User: The target is the ECF RNA polymerase sigma factor SigH from Bacillota.

Target sequence: MDDIQYTERALGCERRLYRVAIALLRSDADAADAIQEAVFKGWMHREALRDGERFEAWLMRILVNECRNIQRKWKGRPEPLNEQIVSAQGAPDPALQDAIRRLPERLRLPLLLHHLEGYSLREISSILKIPETTAKSRLYQARSALRQALSPEVGR

Starting minibinder: MNREEALEIVEEAFREFLEALRENPDNPIAQVKAAIKFLGTLHRTSWKQDGDPEEILAEAAERLLS

This is the structural model for those sequences.
Amino acid sequence: MDDIQYTERALGCERRLYRVAIALLRSDADAADAIQEAVFKGWMHREALRDGERFEAWLMRILVNECRNIQRKWKGRPEPLNEQIVSAQGAPDPALQDAIRRLPERLRLPLLLHHLEGYSLREISSILKIPETTAKSRLYQARSALRQALSPEVGR
Amino acid sequence: MNREEALEIVEEAFREFLEALRENPDNPIAQVKAAIKFLGTLHRTSWKQDGDPEEILAEAAERLLS
Repeated sequence: MDDIQYTERALGCERRLYRVAIALLRSDADAADAIQEAVFKGWMHREALRDGERFEAWLMRILVNECRNIQRKWKGRPEPLNEQIVSAQGAPDPALQDAIRRLPERLRLPLLLHHLEGYSLREISSILKIPETTAKSRLYQARSALRQALSPEVGR
Repeated sequence: MNREEALEIVEEAFREFLEALRENPDNPIAQVKAAIKFLGTLHRTSWKQDGDPEEILAEAAERLLS
């Protein structure tokens, strides 16, 4: 894959990459850093993309790793989630957005990848490096936690 | 985000890109990294204000280089 073809395909993914990055990170700046580093690492390793592996799922896997790298470098207090981050998630209901933010990452990531970005269980397994059965179980747990958090007596 | 805010962001990113090229004339890996950063900023900013990245780039470049 030449540099132009790679760049066009990577830019075609950017909206999806951003939506996932912003859901994992505390700021637009961190999300932008994760995306640019992921796209650069994908460029360096573009010949490692296997036959039959989708480019978008492969690059998303690199992005998730970069988001986790940034999370490991956090040395200060969490910053408040700004309005721009909330809008980028595409969820209009503030209660739903808040419930999703409160999910542990291990539940939030499969939920976002499946329901917002449309990845299959197999793709989620590849992106997150977990068994498909684990991805399925975490989706069930995420839905259950959201259902409970959005009940009329949230926080009992 | 309004169009003036988008132009300011892209203009600054373009300035940084040109500086990175100037600072790294014989380092193609550094140049690719700078290009990826700039193109990502351009397209993300254009997407957020529903604009055409080619038009935004042309205007930002004109403002910077004029």

Model: All structures and outcomes here are computed predictions, with no experimental confirmation.

User: Binder V32 rests against target W43. Would V32W improve on the starting design, our first reference?

Model: No, it is a predicted setback. The variant has no reliable pose to read contacts from, though tryptophan may be too bulky beside target W43.

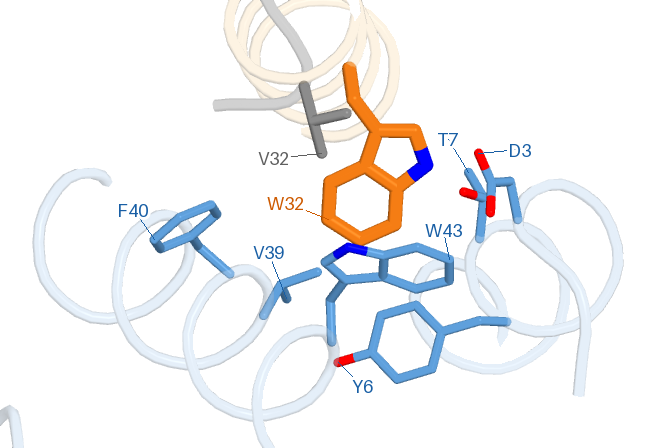
V32W near target V39, F40 and W43, with the old side chain gray, the new one orange and target residues blue. Only one of the repeated predictions is pictured each time, with dashes for its possible hydrogen bonds; only those that persist from model to model count as bonds in the text.

User: Binder K33 forms a salt bridge with target E37 and touches target F40, while binder K37 touches target Q36. True or false: K33R with K37N weakens predicted binding.

Model: False; predicted binding improves, and this becomes the reference. Both new residues keep the same partners, so the contacts don't explain the gain, and neither swap can take sole credit.

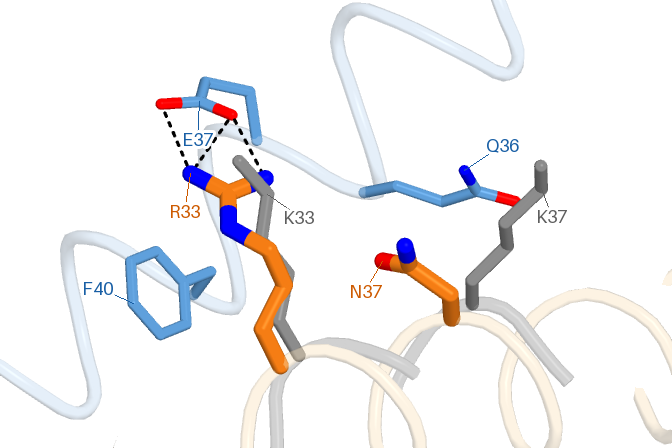
K33R and K37N beside target Q36, E37 and F40.

User: Binder I36 sits against target V39, F40 and W43. Is I36F a gain-of-affinity swap?

Model: No, predicted affinity falls sharply. No dependable pose emerges, perhaps because a rigid ring cannot fit where isoleucine does.

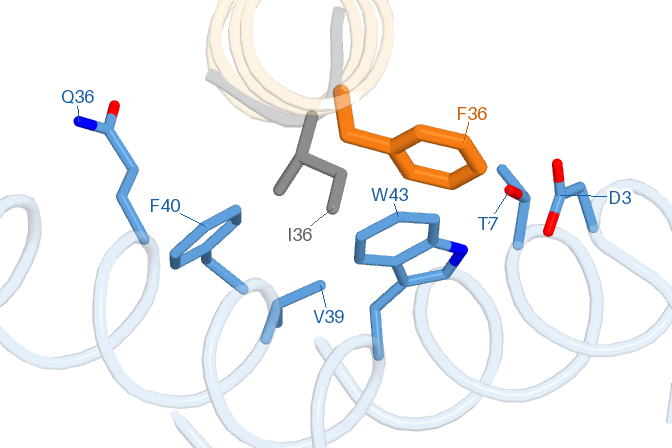
I36F laid onto the reference pose, near target V39, F40 and W43.

User: Binder E12, on the first helix, has no steady target contact. Is E12K worth synthesizing for tighter binding?

Model: Probably not; predicted binding looks unchanged, so the reference stays. Lysine also finds no steady partner, which likely explains why reversing the charge matters little.

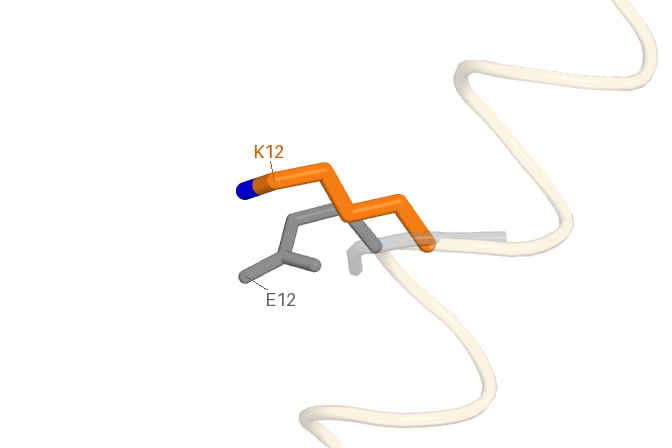
E12K, with no target residue close enough to draw.

User: Binder R33 pairs with target E37 and lies against target F40. Does R33Y show enhanced affinity over the reference?

Model: No, modelled affinity is greatly diminished. The pose is uncertain, but tyrosine cannot form the salt bridge, a plausible cause.

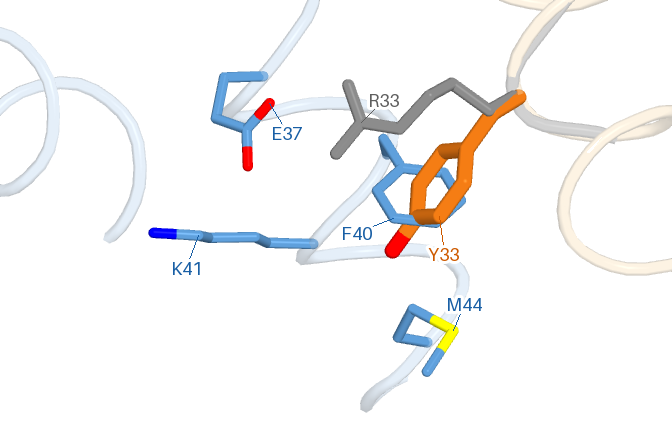
R33Y laid onto the reference pose, near target E37 and F40.

User: Binder K48 touches target Y18 and forms a salt bridge with target D28. Is K48N tolerated without loss of affinity?

Model: No, the predicted loss is large. The binder cannot be placed reliably; short, neutral asparagine presumably cannot replace lysine's charge pairing.

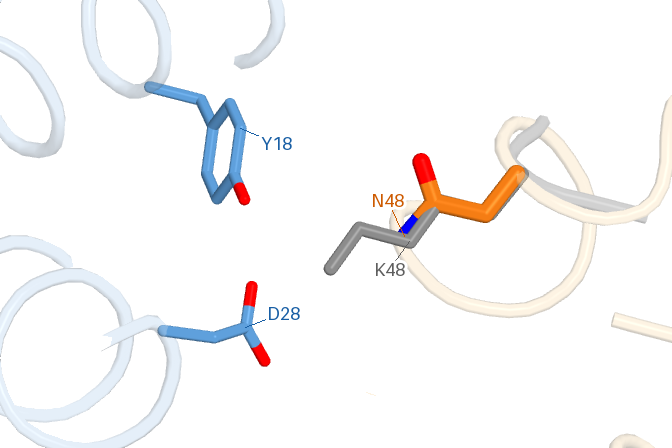
K48N laid onto the reference pose, near target Y18 and D28.

User: Binder R44 contacts target E14, Y18 and A32, with a salt bridge to E14. Would trading the reference for R44K improve our hit?

Model: No, it is a major predicted setback, with no trustworthy pose. Lysine keeps the charge, so arginine's reach or its flat, hydrogen-bonding tip probably matters.

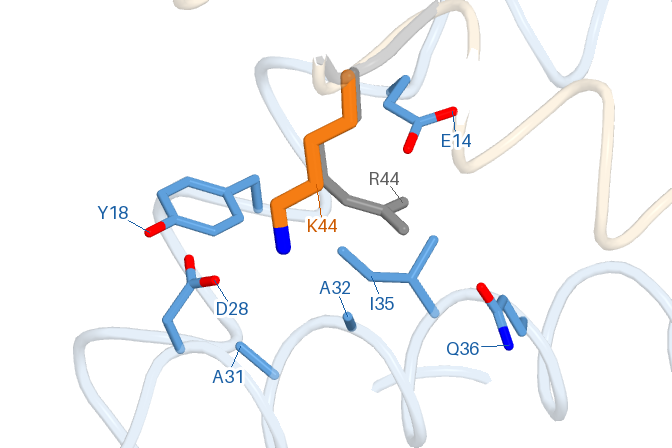
R44K laid onto the reference pose, near target E14, Y18 and A32.

User: Binder G40, on the second helix, only grazes target L11 and E14. True or false: G40F binds less well than the reference.

Model: False; it is predicted to bind far better and becomes the reference. The ring nestles among target A10, L11, E14, I35 and V39, likely filling a largely hydrophobic hollow that glycine leaves empty. That apparently outweighs losing the salt bridge from binder R44 to target E14.

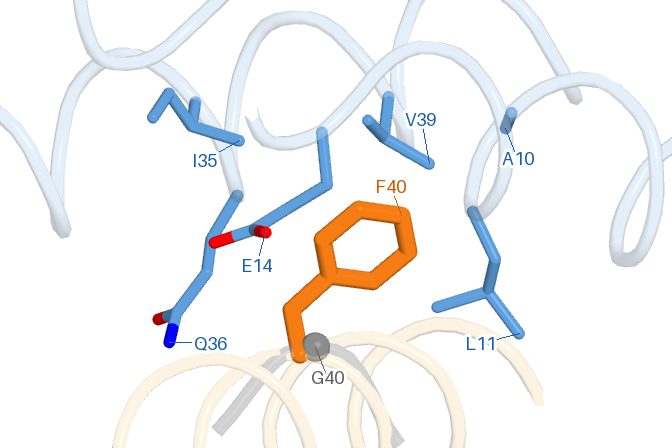
G40F among target A10, L11, E14, I35 and V39.

User: Binder H43 touches target L11. Does H43D gain affinity?

Model: No, it greatly reduces predicted affinity. In a shifted pose, aspartate pairs with target R15 and touches target Y18, but sits near the like charge of target E14. Some contacts form elsewhere, while binder V32, R33 and I36 lose their links to target W43, E37 and F40, respectively. The new charge may pull the helix out of place.

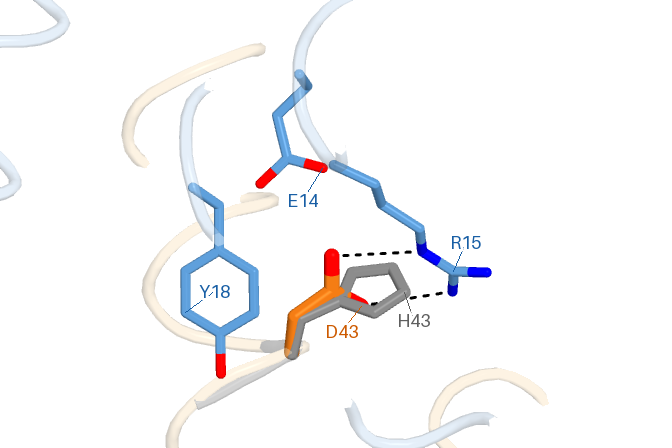
H43D near target E14, R15 and Y18, with the old binder laid onto the new pose.

User: The next step combines H43R and K48R. Binder H43 touches target L11; binder K48 touches and hydrogen-bonds to target Y18 and pairs with target D28. Is this worth making for tighter binding?

Model: No, it is predicted to bind worse. Binder R43 contacts target E14 instead of L11, while binder R48 keeps both polar links. Losing the leucine contact may hurt, but this step cannot separate the swaps.

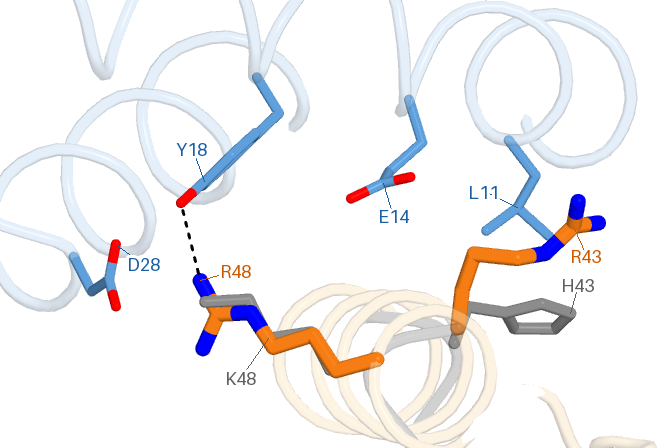
H43R and K48R near target L11, E14, Y18 and D28.

User: Binder L39 only brushes target T7 and L11, and binder K48 holds target Y18 and D28. Does L39M with K48R enhance affinity?

Model: No, computed affinity is diminished. Methionine settles against target L11, while arginine keeps the salt bridge but loses target Y18. K48R is common to both losing pairs, making it a suspect, though it is never tested alone.

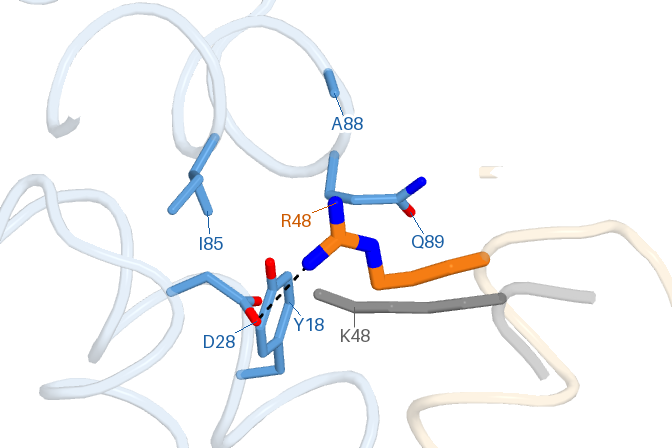
K48R near target Y18 and D28.

User: Binder W47 lies against target R15 and Y18. Is W47I tolerated without loss of affinity?

Model: Yes, and predicted affinity even improves, making this the reference. Isoleucine touches only target R15. Binder H43 now reaches target E14, and binder R44 regains its salt bridge there, though binder K48 loses its hydrogen bond to target Y18. The smaller side chain may let its neighbours settle better.

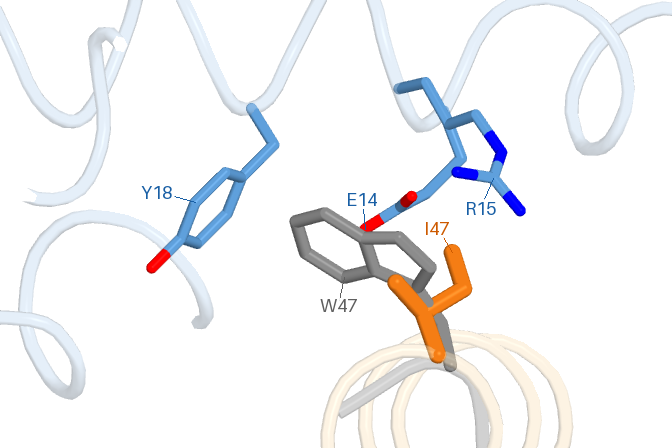
W47I beside target E14, R15 and Y18.

User: Binder I36 contacts target V39 and F40, and binder I47 contacts target R15. Would adopting I36M with I47Y improve our hit?

Model: No, it is a large predicted setback. The binder docks differently, with methionine in the hollow that binder F40 fills in the reference and tyrosine against target Q84. Either swap could be disrupting the fit.

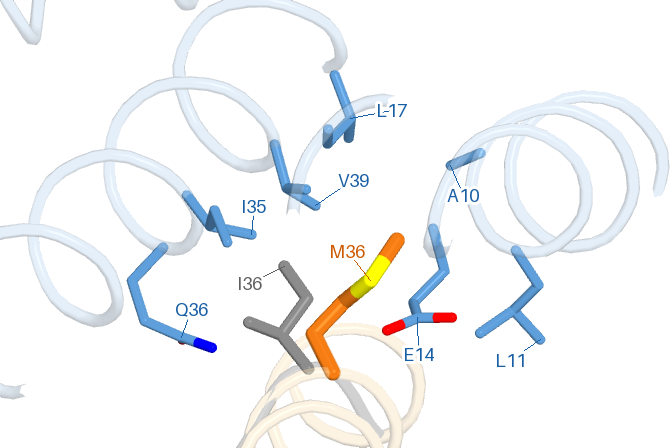
I36M near target A10, L11, E14, I35 and V39, with the old binder laid onto the new pose.

User: Binder K48 retains its salt bridge to target D28. True or false: K48H no longer binds as well as the reference.

Model: True, it is predicted to bind far less well. Histidine makes no steady target contact, probably because it is shorter and mostly uncharged, echoing asparagine here.

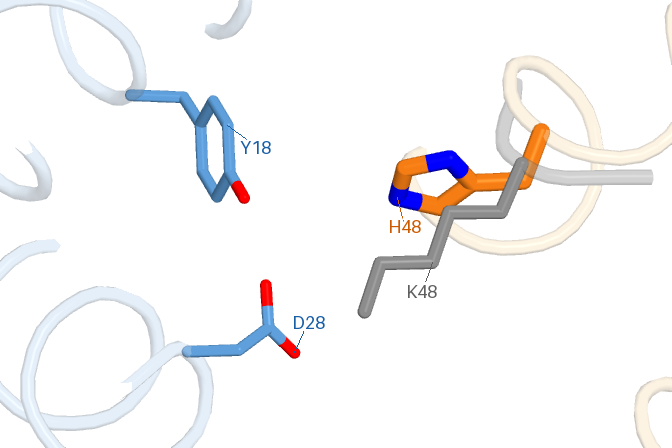
K48H near target Y18 and D28.

User: Binder H43 touches target L11 and E14. Is H43N an affinity-raising swap?

Model: No, predicted affinity is about the same, and the reference stays. Asparagine still touches target L11 and hydrogen-bonds to target E14. Given the aspartate result, a neutral polar group seems to suit this spot.

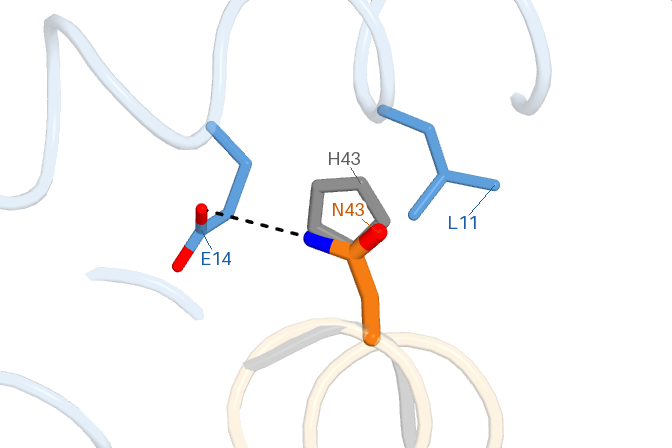
H43N beside target L11 and E14.

User: Binder N37 rests on target Q36 and shares a backbone hydrogen bond with it; binder L39 skims target T7 and L11. Is N37D with L39F worth synthesizing?

Model: No, it is expected to bind worse. Aspartate keeps the hydrogen bond but loses the packing, and phenylalanine still hardly reaches the target. Binder I29 also trades target W43 for M44. The lost packing may matter, but neither swap can be singled out.

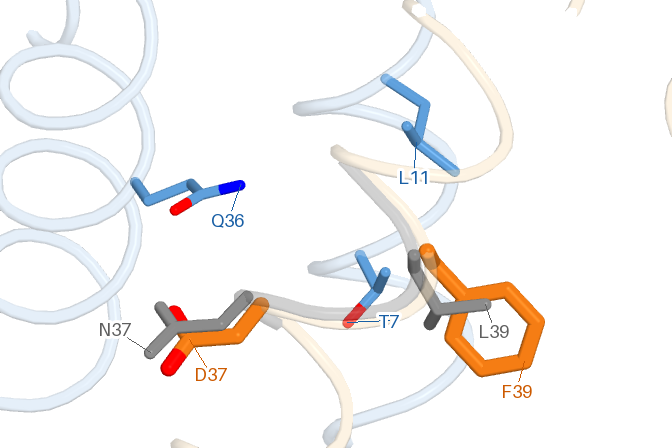
N37D and L39F near target T7, L11 and Q36.

User: Binder I29 leans on target F40 and W43. Does I29F show enhanced affinity over the reference?

Model: No, modelled affinity is comparable, so the swap is not kept. The ring holds both contacts and adds target M44, suggesting room for bulk but little reward for it.

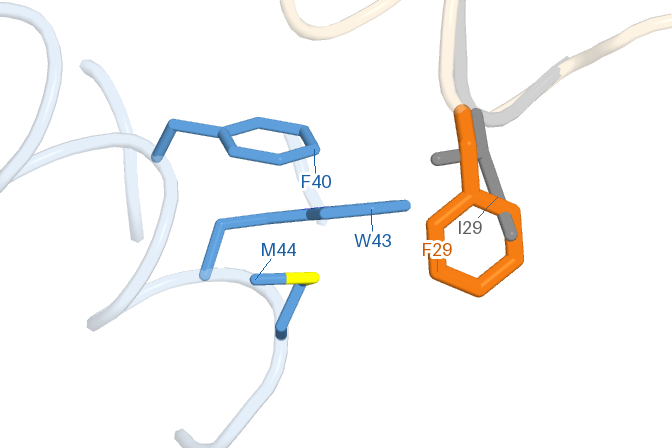
I29F beside target F40, W43 and M44.

User: Which design is best overall?

Model: The one carrying K33R, K37N, G40F and W47I, predicted to bind far better than the start: MNREEALEIVEEAFREFLEALRENPDNPIAQVRAAINFLFTLHRTSIKQDGDPEEILAEAAERLLS

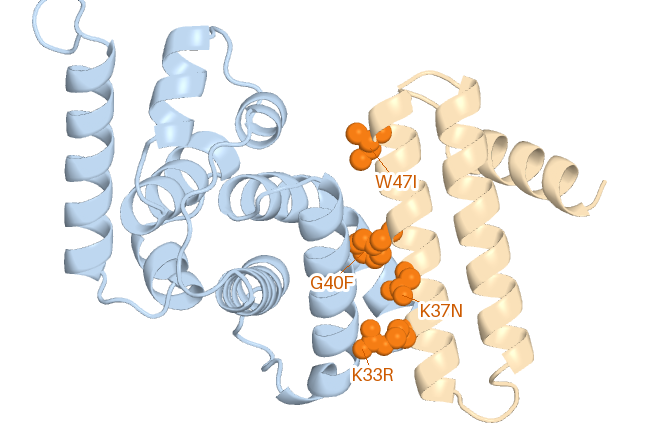
The final complex, with the target pale blue, the binder pale orange and side chains that differ from the start as orange spheres.

User: What does this target want from a binder?

Model: The predictions favor a hydrophobic centre flanked by salt bridges, all on the binder's second helix. The clearest gain is phenylalanine at binder position 40, among target A10, L11, E14, I35 and V39. Nearby, compact binder V32 and I36 suit the patch formed by target V39, F40 and W43, while binder position 29 accepts isoleucine or phenylalanine. At binder position 47, isoleucine is preferred to tryptophan.

They also favor long, positive side chains at binder R33, R44 and K48, facing target E37, E14 and D28, respectively. Charge alone seems insufficient, since lysine fares much worse at 44. Neutral polar residues suit binder position 43, where histidine and asparagine are comparable; asparagine at binder position 37 is supported only as part of a pair.

The predictions argue against large aromatics at binder positions 32 and 36, aspartate at 43, and giving up the positive charge at 33 or 48.